# Successive replacements in a nanobody against an *Amycolatopsis* ATP-dependent DNA ligase

The target is an ATP-dependent DNA ligase from *Amycolatopsis*, possibly a single domain of it; enzymes of this family seal breaks in DNA strands. The binder is a nanobody of 123 residues. Both chains are numbered sequentially from the first residue shown, so binder positions do not follow a standard antibody scheme.

Target sequence: MSERRPAFVLHEHWRPRHHFDLRLEEDGVLRSWAVPRGLPPDPAENRLAVAVPDHALDHLAYEDETKKVADTGWWEEHDRTAKRILFTLHGRAGAVRYALIRTARDWLLHRTQDQPTP

Starting design: QVQLVESGGGLVQAGGSLRLSCAASGSISSENLMGWYRQAPGKERELVAAIIFGRSTYYADSVKGRFTISRDNAKNTVYLQMNSLKPEDTAVYYCNFVDINSTSTKPSEYNYWGKGTPVTVSS

This is the structural model for those sequences.
């Protein structure tokens, strides 16, 4: 259990409507959330995240006419409770730290104020 | 145990404003999410606005720019300022409190609701 470099993908998808899907590799599957408006751009704005069924790992690079890889790389978990997952995405443009926070029905995706430094 | 007491609902003409309040009391954890859901007759309850970490917000697309959520952390009270109201905003508005620090997996032990306050926007 030293360290892991589990993969992530952010899919951009146009069916049935324009949205994004964030998928995090964990335990041999892709834990997945629909994030209709995509990743939050700053700590003041949170984005709705709707948990959806897990996907197989071969979905990491999947694309078709209506679904494209918008970002990809690896992720790392910093903390986890039943109501909060704190993690960093290491994507094409660099590292950004987020939290998924449980609401009454879904999740909110939050970009943290404190960000990792190289 | 968290109790939520809502106020500020009522009847208002289209284009008008209302301010909803929700005071939380009881065992208030250091980290929590408070927010407002609404439910119109025959529809599912939807998240309207939420505030976390004292000032980080979420708004549903249908209310962004018209509604503002704010919180007085010392009083554990959240407010929803609703401006430019439309008949489509007519609903029962429910205050919601989620204890983010709870270790429980039972929703009734970390997810609390107010009784709701009706808002009617006449055309």
């Amino acid at each position: 259990m030293s360290e892991r470099r589990p993969a992530f993908v952010l899919h951009e998808h146009w069916r049935p409507r324009h949205h994004f899907d964030l998928r995090l590799e964990e335990d041999g599957v892709l834990r997945s959330w629909a994030v209709p408006r995509g990743l939050p751009p700053d700590p003041a704005e949170n984005r709705l995240a709707v948990a959806v069924p897990d996907h197989a790992l071969d979905h990491l690079a999947y694309e078709d006419e209506t679904k494209k890889v918008a970002d990809t790389g690896w992720w790392e978990e910093h903390d986890r409770t039943a109501k909060r997952i704190l993690f960093t995405l290491h994507g094409r443009a660099g590292a950004v730290r987020y939290a998924l926070i449980r609401t009454a029905r879904d999740w909110l995706l939050h970009r943290t104020q404190d960000q990792p430094t190289p | 145990q968290v109790q939520l007491v809502e106020s500020g609902g009522g009847l208002v003409q289209a284009g008008g404003s209302l301010r909803l309040s929700c005071a939380a009391s009881g065992s208030i954890s250091s980290e929590n999410l408070m927010g407002w859901y609404r439910q119109a007759p025959g529809k599912e309850r939807e998240l309207v606005a939420a505030i976390i970490f004292g000032r980080s917000t979420y708004y549903a697309d249908s209310v962004k720019g018209r509604f503002t959520i704010s919180r007085d952390n010392a009083k554990n009270t959240v407010y929803l300022q609703m401006n430019s109201l439309k008949p489509e905003d007519t609903a029962v508005y429910y205050c919601n409190f989620v204890d983010i620090n709870s270790t429980s997996t039972k929703p009734s032990e970390y997810n609390y609701w107010g009784k709701g306050t009706p808002v009617t926007v006449s055309s």

Structures and outcomes alike are computed: whether a replacement helps or harms binding is a prediction, and no measurement has confirmed it.

In the starting model the nanobody lies against a strand-rich face of the ligase and its neighbouring loops. Three charged pairs involve the binder's framework: Glu44 with target Arg105, Asp61 with target Arg37, and Lys64 with target Glu45. The second binding loop, CDR2, supplies much of the greasy contact. Its Ile52 and Phe53 meet target Ile101, and its Tyr58 covers target Leu48 and Leu108. Alongside them, Ser56 and Thr57 form hydrogen bonds with the target loop at Pro43 to Asn46. The third loop, CDR3, reaches target Lys83, Arg84 and Thr103, with Ile100 resting on Arg84 and Ile101. In CDR1, Glu31 forms a salt bridge with target Arg84.

Each candidate below is built from the working design, meaning the best predicted binder so far, and is compared with it.

## 1. Ala50 to Phe with Val98 to Met

For binding to the target, the pair Ala50 to Phe and Val98 to Met is predicted to be strongly detrimental, and the working design stays as it was. Ala50, in CDR2, makes only slight contact with target Leu108, while Val98, in CDR3, packs against target Thr103. The model does not place the variant reliably, so its new contacts cannot be read. Both replacements add bulk, which may be hard to accommodate, but the pair does not show which one does the harm.

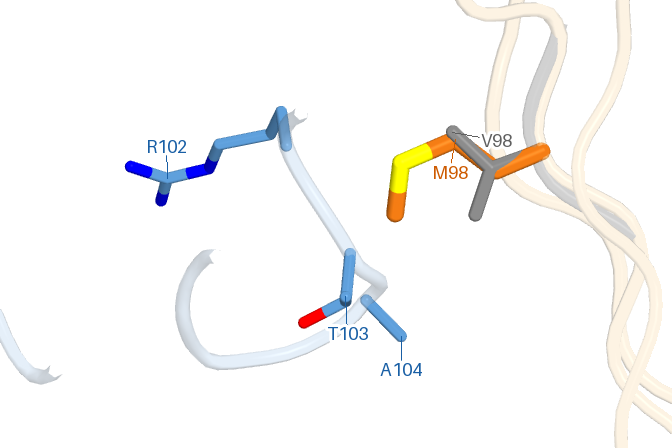
Val98 to Met in close-up, laid onto the earlier design's pose, with the old side chain in gray, the new one in orange and target residues Arg102, Thr103 and Ala104 in blue. These views use one predicted model apiece and draw its polar contacts as dashes; some don't hold up in repeat predictions, and the text doesn't count them.

## 2. Ile52 to Val with Tyr110 to Asp

The binder is altered by Ile52 to Val in CDR2 and Tyr110 to Asp in CDR3. Its grip on the target is thereby tightened, according to the prediction, and this candidate becomes the working design. Ile52 packs on target Ile101; the smaller Val52 keeps only light contact with Asn46, Ile101 and Leu108. Tyr110 rests on target Lys83, and Asp110 stays against that lysine while adding a salt bridge. The model also loses a backbone hydrogen bond from Thr57 to Asn46, the packing of Val98 on Thr103, and a backbone hydrogen bond from Ser104 to Lys83. An acid facing a lysine is a plausible source of the gain, though the two replacements are not separated here.

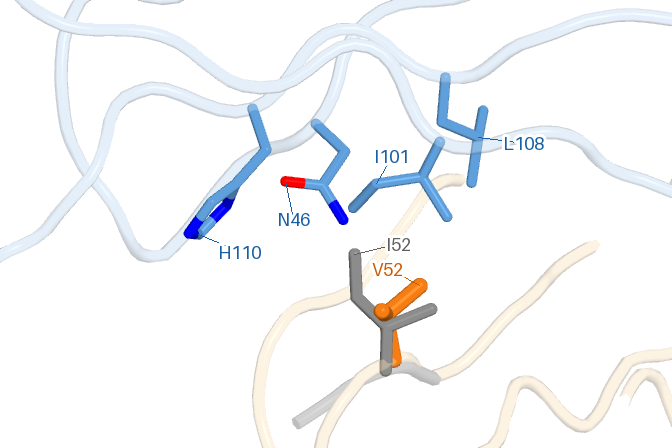
Ile52 to Val in close-up, with target residues Asn46, Ile101, Leu108 and His110.

## 3. Val52 to Glu with Asp110 to Tyr

One would expect the variant with Val52 to Glu and Asp110 to Tyr, compared with the working design, to bind the target much more weakly. It is not carried forward. The second replacement restores the starting residue at 110 and removes the acid that pairs with target Lys83. The first puts a charge where Val52 lightly touches target Asn46, Ile101 and Leu108. No dependable placement emerges for this variant, so the fate of either contact is unknown. A charged side chain beside Ile101 and Leu108 is poorly matched in polarity, and losing the acid may also cost binding; the shares cannot be divided.

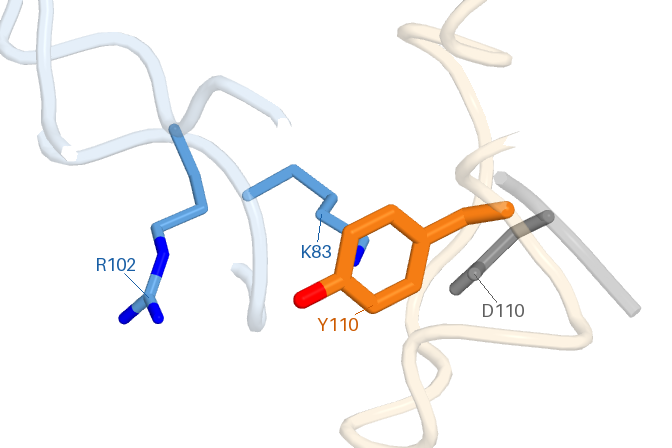
Asp110 to Tyr in close-up, laid onto the earlier design's pose, with target residues Lys83 and Arg102.

## 4. Tyr58 to Phe with Asn101 to Tyr

Tyr58 to Phe in CDR2 and Asn101 to Tyr in CDR3, applied together to this binder, are predicted to yield a much tighter binder of the target, which becomes the working design. Tyr58 lies on target Asn46, Leu48 and Leu108; Phe58 keeps all three and adds Arg47. Asn101 forms a hydrogen bond with target Arg84, whereas Tyr101 packs its ring against that arginine. Elsewhere, Phe53 reaches Ala99, Val98 reaches Lys83, and the backbone of Ile100 bonds to Thr81. The salt bridge from Glu31 to Arg84 disappears, as does the packing of Asp110 on Lys83, though Asp110 keeps its salt bridge. The larger aromatic surface at 101 may contribute, but this candidate alone cannot assign the credit.

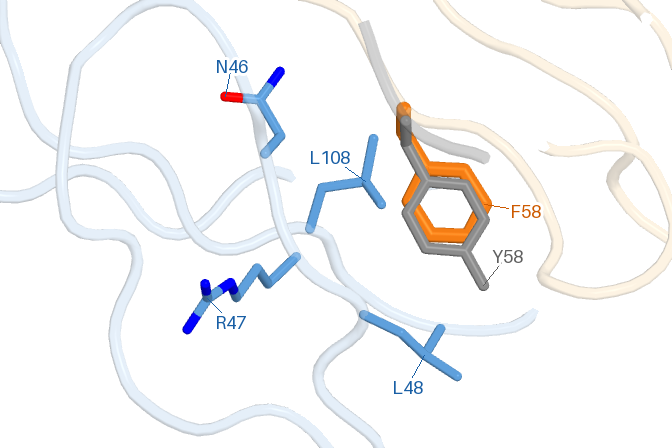
Tyr58 to Phe in close-up, with target residues Asn46, Arg47, Leu48 and Leu108.

## 5. Asp99 to Trp

Per the model, Asp99 to Trp probably lowers affinity for the target by a large margin, and the working design is retained. Asp99 sits in CDR3 and only grazes target Lys83. With Trp99 the predicted complex is too uncertain for contacts to be assigned. The replacement exchanges a small acid for a large, uncharged aromatic group near a lysine, so both the added size and the lost charge are possible causes.

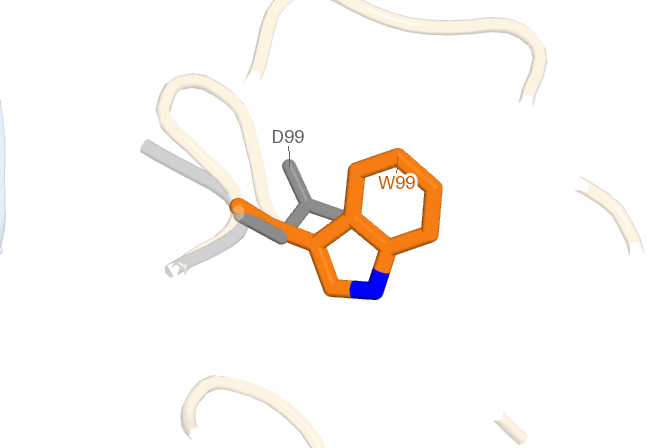
Asp99 to Trp in close-up, laid onto the earlier design's pose, with no target residue close enough to be drawn.

## 6. Thr57 to Ala

The complex between the target and the Thr57 to Ala variant is predicted to bind less tightly than the working design, which therefore stands. Thr57, in CDR2, shares backbone hydrogen bonds with target Ala44 and Asn46, and Ala57 keeps them all. The listed contacts thus do not explain the loss. What does change is the side chain, which becomes smaller and loses its hydroxyl; either may matter.

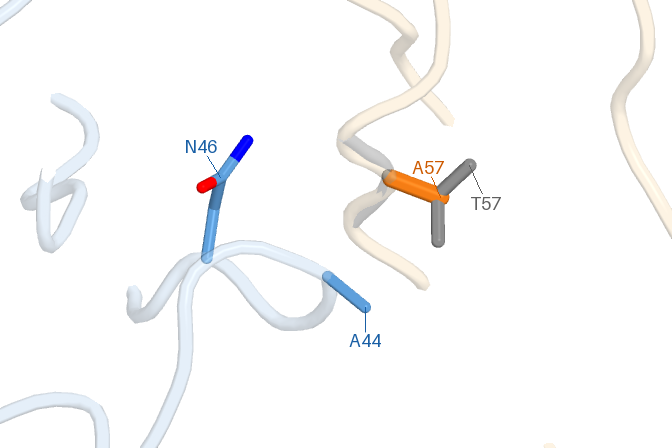
Thr57 to Ala in close-up, with target residues Ala44 and Asn46.

## 7. Ile100 to Leu

For binding to the target, Ile100 to Leu is predicted to be strongly detrimental, so the working design is unchanged. Ile100 lies centrally in the CDR3 contact: its side chain packs on target Lys83, Arg84 and Ile101, and its backbone bonds to Thr81. The model gives no trustworthy arrangement for Leu100. Since the two residues are equally greasy and equal in size, the difference probably lies in their branching, which suggests a site sensitive to side-chain shape.

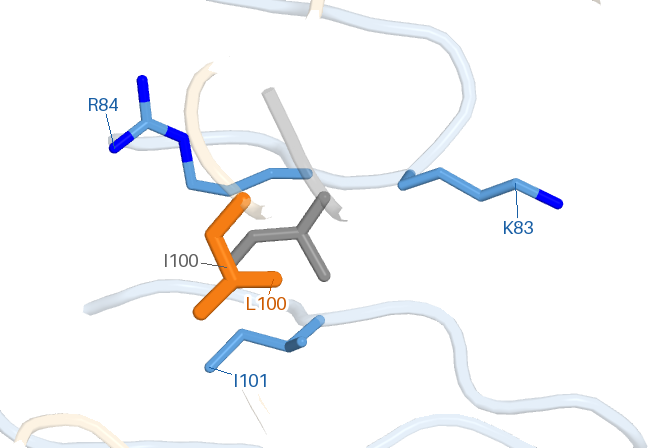
Ile100 to Leu in close-up, with target residues Lys83, Arg84 and Ile101.

## 8. Thr57 to Gln

The binder is altered by Thr57 to Gln. Its grip on the target is thereby loosened, the prediction indicates, and the replacement is dropped. As with alanine at this position, the backbone hydrogen bonds to target Ala44 and Asn46 survive, so the contacts again leave the result unexplained. Gln57 is polar, like threonine, but longer; polarity alone apparently does not suffice here.

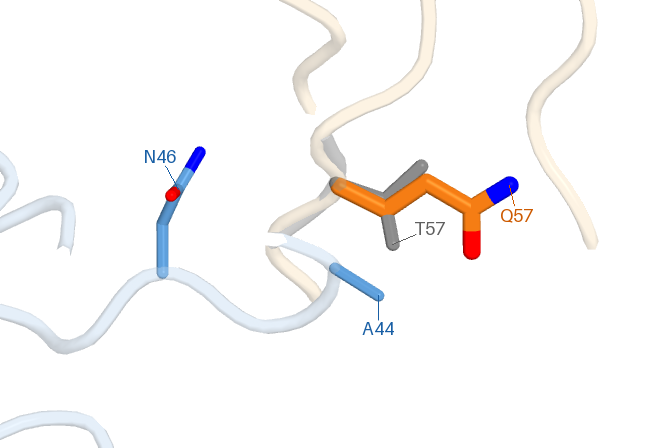
Thr57 to Gln in close-up, with target residues Ala44 and Asn46.

## 9. Asp110 to Tyr

One would expect the Asp110 to Tyr variant, compared with the working design, to bind the target much more weakly, and it is set aside. This time the replacement stands alone. Asp110 holds target Lys83 through a salt bridge; Tyr110 packs on the same lysine without one. The variant gains a contact between Tyr37 and Arg105 and backbone hydrogen bonds from Ser102 and Ser104 to Lys83. It loses the packing of Phe53 on Ala99 and of both Val98 and Ile100 on Lys83. The likeliest reason is the loss of a negative charge opposite a positive one, which the added hydrogen bonds do not appear to offset.

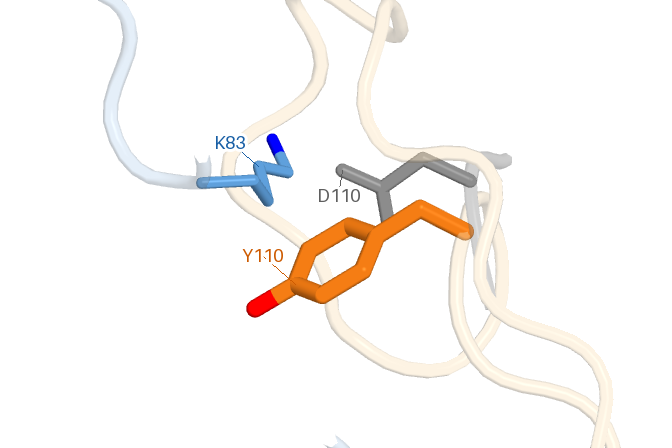
Asp110 to Tyr in close-up, with target residue Lys83.

## 10. Phe58 to Tyr with Asp110 to Tyr

Phe58 to Tyr and Asp110 to Tyr, applied together to this binder, are predicted to yield a much looser binder of the target, and the working design remains in place. Both replacements return to starting residues. Tyr58 keeps target Asn46, Leu48 and Leu108 but gives up Arg47, while Tyr110 again exchanges the salt bridge with Lys83 for packing. Ser102 and Ser104 gain backbone hydrogen bonds to Lys83; Phe53 loses Ala99, Val98 loses Lys83, and Ile100 loses its backbone bond to Thr81. The missing acid at 110 is enough to account for a large loss, since that change alone is also predicted to be costly.

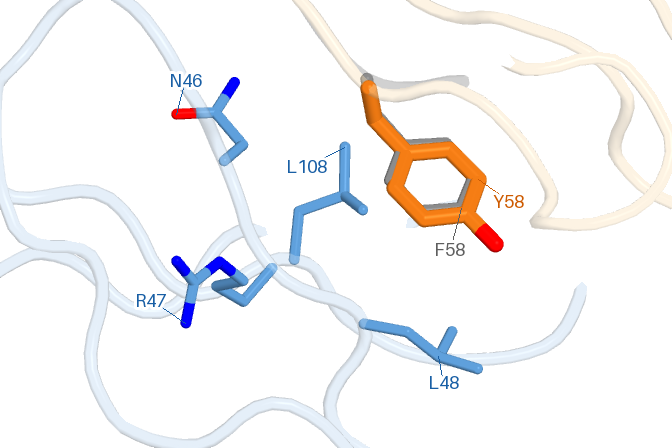
Phe58 to Tyr in close-up, with target residues Asn46, Arg47, Leu48 and Leu108.

## 11. Ser56 to Leu

Per the model, Ser56 to Leu probably lowers affinity for the target, and by a large margin, so it is not kept. Ser56, in CDR2, uses its side chain to bond to the backbone of target Pro43 and its own backbone to bond to Asn46. Leu56 has no reliably modelled position. Its side chain cannot form hydrogen bonds, so the bond to Pro43 could not be replaced in kind, and its greater size may add to the problem.

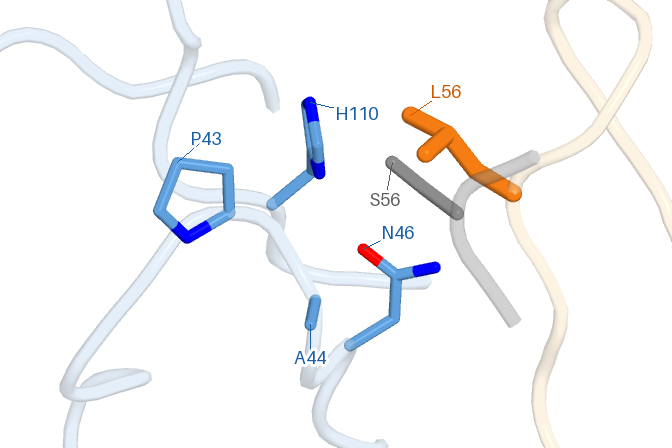
Ser56 to Leu in close-up, with target residues Pro43, Ala44, Asn46 and His110.

## 12. Asn111 to Asp

The complex between the target and the Asn111 to Asp variant is predicted to bind more tightly than the working design, and the variant takes its place. Asn111, near the end of CDR3, makes slight contact with target Lys83, and Asp111 does the same. Meanwhile the salt bridge from neighbouring Asp110 to Lys83 is no longer modelled. The contact list therefore does not account for the gain. A second negative charge close to a lysine could favor binding without a defined salt bridge, but that remains an inference.

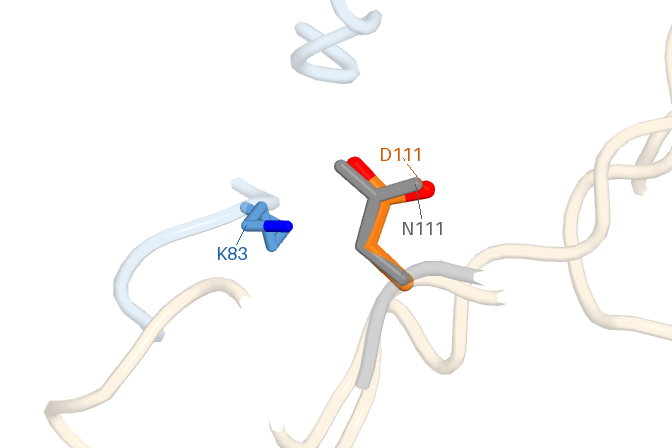
Asn111 to Asp in close-up, with target residue Lys83.

## 13. Thr57 to Leu with Pro107 to Trp

For binding to the target, the combination of Thr57 to Leu and Pro107 to Trp is predicted to be strongly detrimental; the working design is kept. Leu57 preserves the backbone hydrogen bonds to target Ala44 and Asn46. In CDR3, Pro107 only skims target Lys83, whereas the binder's new Trp107 forms a backbone hydrogen bond to Lys83 and packs on the target's Arg102 and its own Trp107. More contact thus accompanies weaker predicted binding, and the contacts do not say why. Nor can the loss be assigned to one replacement.

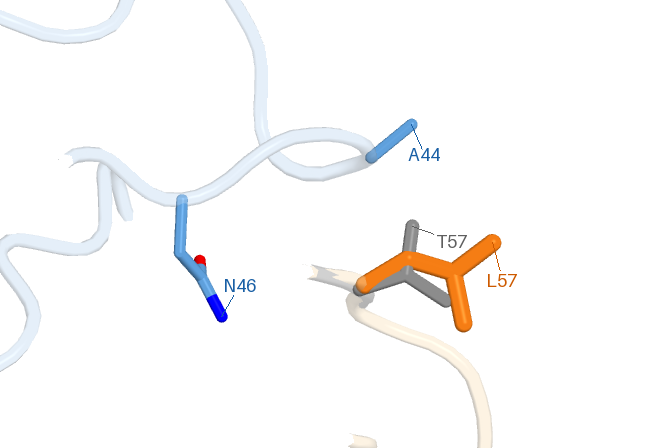
Thr57 to Leu in close-up, with target residues Ala44 and Asn46.

## 14. Tyr101 to Asn

The binder is altered by Tyr101 to Asn, a return to the starting residue. Its grip on the target is thereby much loosened in the prediction, and Tyr101 stays. Tyr101 packs on target Arg84, which Asn101 scarcely meets. The salt bridge from Glu31 to Arg84 returns and Ser56 bonds to Asn46, but Leu33 loses Thr103, Phe53 loses Ala99 and Phe58 loses Arg47. The small polar side chain probably cannot replace the broad contact of an aromatic ring on the arginine.

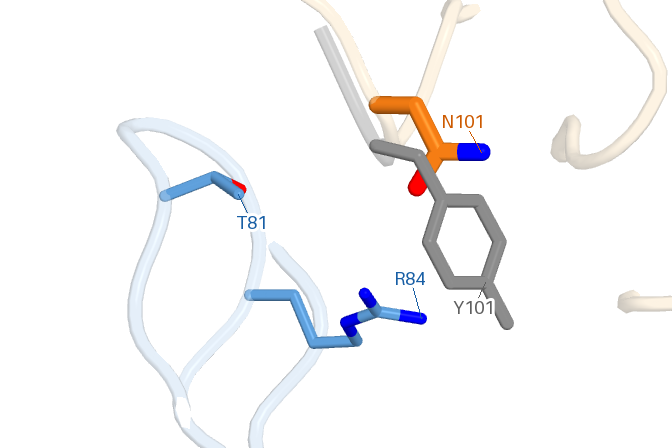
Tyr101 to Asn in close-up, with target residues Thr81 and Arg84.

## 15. Ser56 to Thr

One would expect the Ser56 to Thr variant, compared with the working design, to bind the target much more weakly, so serine is retained. Ser56 bonds through its side chain to the backbone of target Pro43. Thr56 instead bonds to Asn46 and packs on His110. Asp110 gains packing on Lys83, while Phe53 loses Ala99 and Phe58 loses Arg47. Threonine keeps the hydroxyl and adds only a methyl group, so the extra bulk is the probable cause.

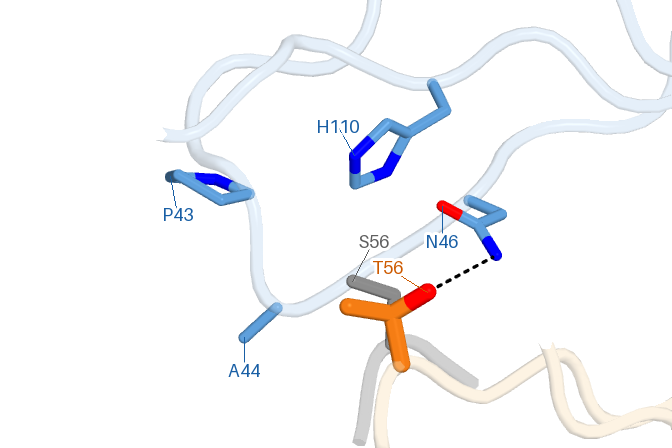
Ser56 to Thr in close-up, with target residues Pro43, Ala44, Asn46 and His110.

## 16. Ser56 to Trp

Ser56 to Trp, applied to this binder, is predicted to yield a much looser binder of the target, and it is discarded. The side-chain bond to the backbone of Pro43 gives way to packing on target Pro43, Ala44 and His110. Next door, Thr57 still bonds to Asn46 but loses its backbone bond with Ala44, and Phe58 no longer reaches Arg47. The large ring gains surface, yet its size probably disturbs the close backbone pairing beside it.

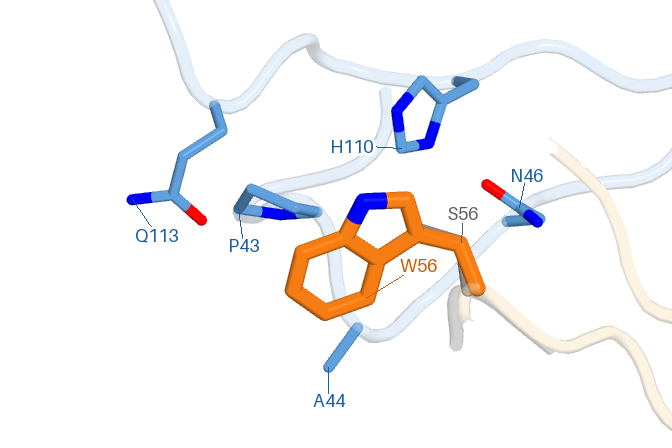
Ser56 to Trp in close-up, with target residues Pro43, Ala44, Asn46, His110 and Gln113.

## 17. Phe58 to Tyr

Per the model, Phe58 to Tyr probably does not alter affinity for the target appreciably, and the working design is left as it stands. Tyr58 keeps the packing on target Asn46, Leu48 and Leu108 and loses only that on Arg47. Both side chains are aromatic and similar in size, which plausibly explains why the added hydroxyl makes little difference.

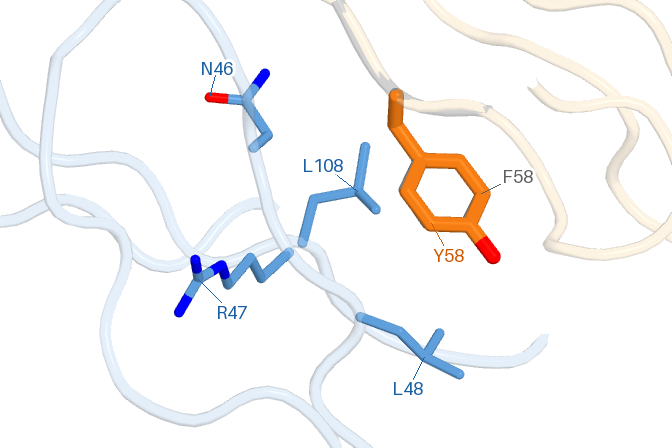
Phe58 to Tyr in close-up, with target residues Asn46, Arg47, Leu48 and Leu108.

## 18. Thr57 to Val with Ile100 to Tyr

The complex between the target and the variant with Thr57 to Val and Ile100 to Tyr is predicted to bind much less tightly than the working design, which is kept. Thr57 contributes backbone hydrogen bonds to target Ala44 and Asn46; Ile100 packs on Lys83, Arg84 and Ile101 and bonds through its backbone to Thr81. Neither new residue is placed with confidence. Tyrosine is larger and more polar than isoleucine, so it may fit this site poorly, but the part played by Val57 is unresolved.

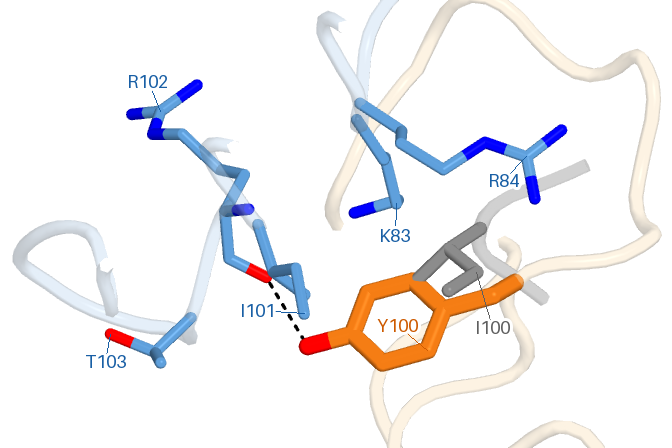
Ile100 to Tyr in close-up, with target residues Lys83, Arg84, Ile101, Arg102 and Thr103.

## The final design

The best predicted binder is the candidate that introduced Asp111. It differs from the starting design by Ile52 to Val, Tyr58 to Phe, Asn101 to Tyr, Tyr110 to Asp and Asn111 to Asp, and its predicted advantage over that design is large.

Final design: QVQLVESGGGLVQAGGSLRLSCAASGSISSENLMGWYRQAPGKERELVAAIVFGRSTFYADSVKGRFTISRDNAKNTVYLQMNSLKPEDTAVYYCNFVDIYSTSTKPSEDDYWGKGTPVTVSS

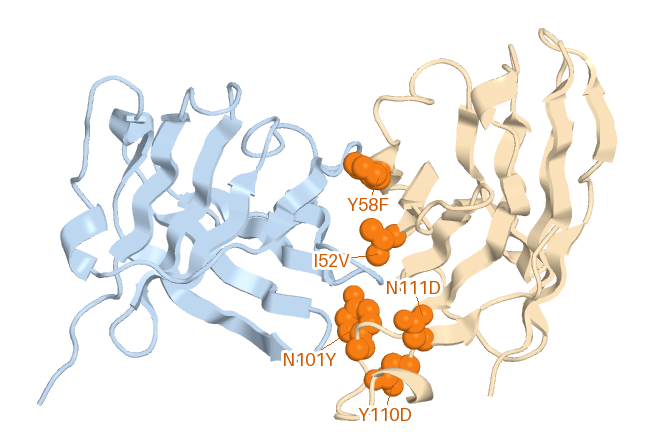
The whole final complex, with the target in pale blue, the binder in pale orange and the side chains that differ from the start shown as orange spheres.

## What this target wants from a binder

The predictions favor a CDR3 that presents negative charge to target Lys83 and an aromatic ring to target Arg84. Asp110 is the better supported of the two acids, because restoring tyrosine there alone is costly; Asp111 adds a further predicted gain that its contacts do not explain. Tyr101 supplies the ring, and returning it to asparagine forfeits much of the predicted affinity. Between these positions, Ile100 suits the patch formed by Lys83, Arg84 and Ile101. Even leucine is predicted to do badly there, so the shape of the side chain seems to matter as well as its greasiness.

In CDR2, the predictions favor a small residue at 56, where serine bonds to the backbone of Pro43 and leucine, threonine and tryptophan all fare much worse. Threonine is the best residue seen at 57: alanine and glutamine weaken predicted binding, while leucine and valine appear only in poor combinations. Position 58 needs an aromatic ring over Leu48 and Leu108, and phenylalanine and tyrosine serve about equally well. Valine at 52 belongs to an improved pair, but its own contribution is unproven.

Bulk is best avoided at 56 and, it appears, at 99, where tryptophan is predicted to be very harmful. The warnings against phenylalanine at 50, methionine at 98, glutamate at 52 and tryptophan at 107 are weaker, since each was seen only alongside another replacement. The framework's charged residues, Glu44, Asp61 and Lys64, match oppositely charged target residues in the final model. Keeping them is reasonable, although no replacement tests them. Finally, added contacts are no guarantee of a better design: several candidates gain hydrogen bonds or packing and are still predicted to bind less well.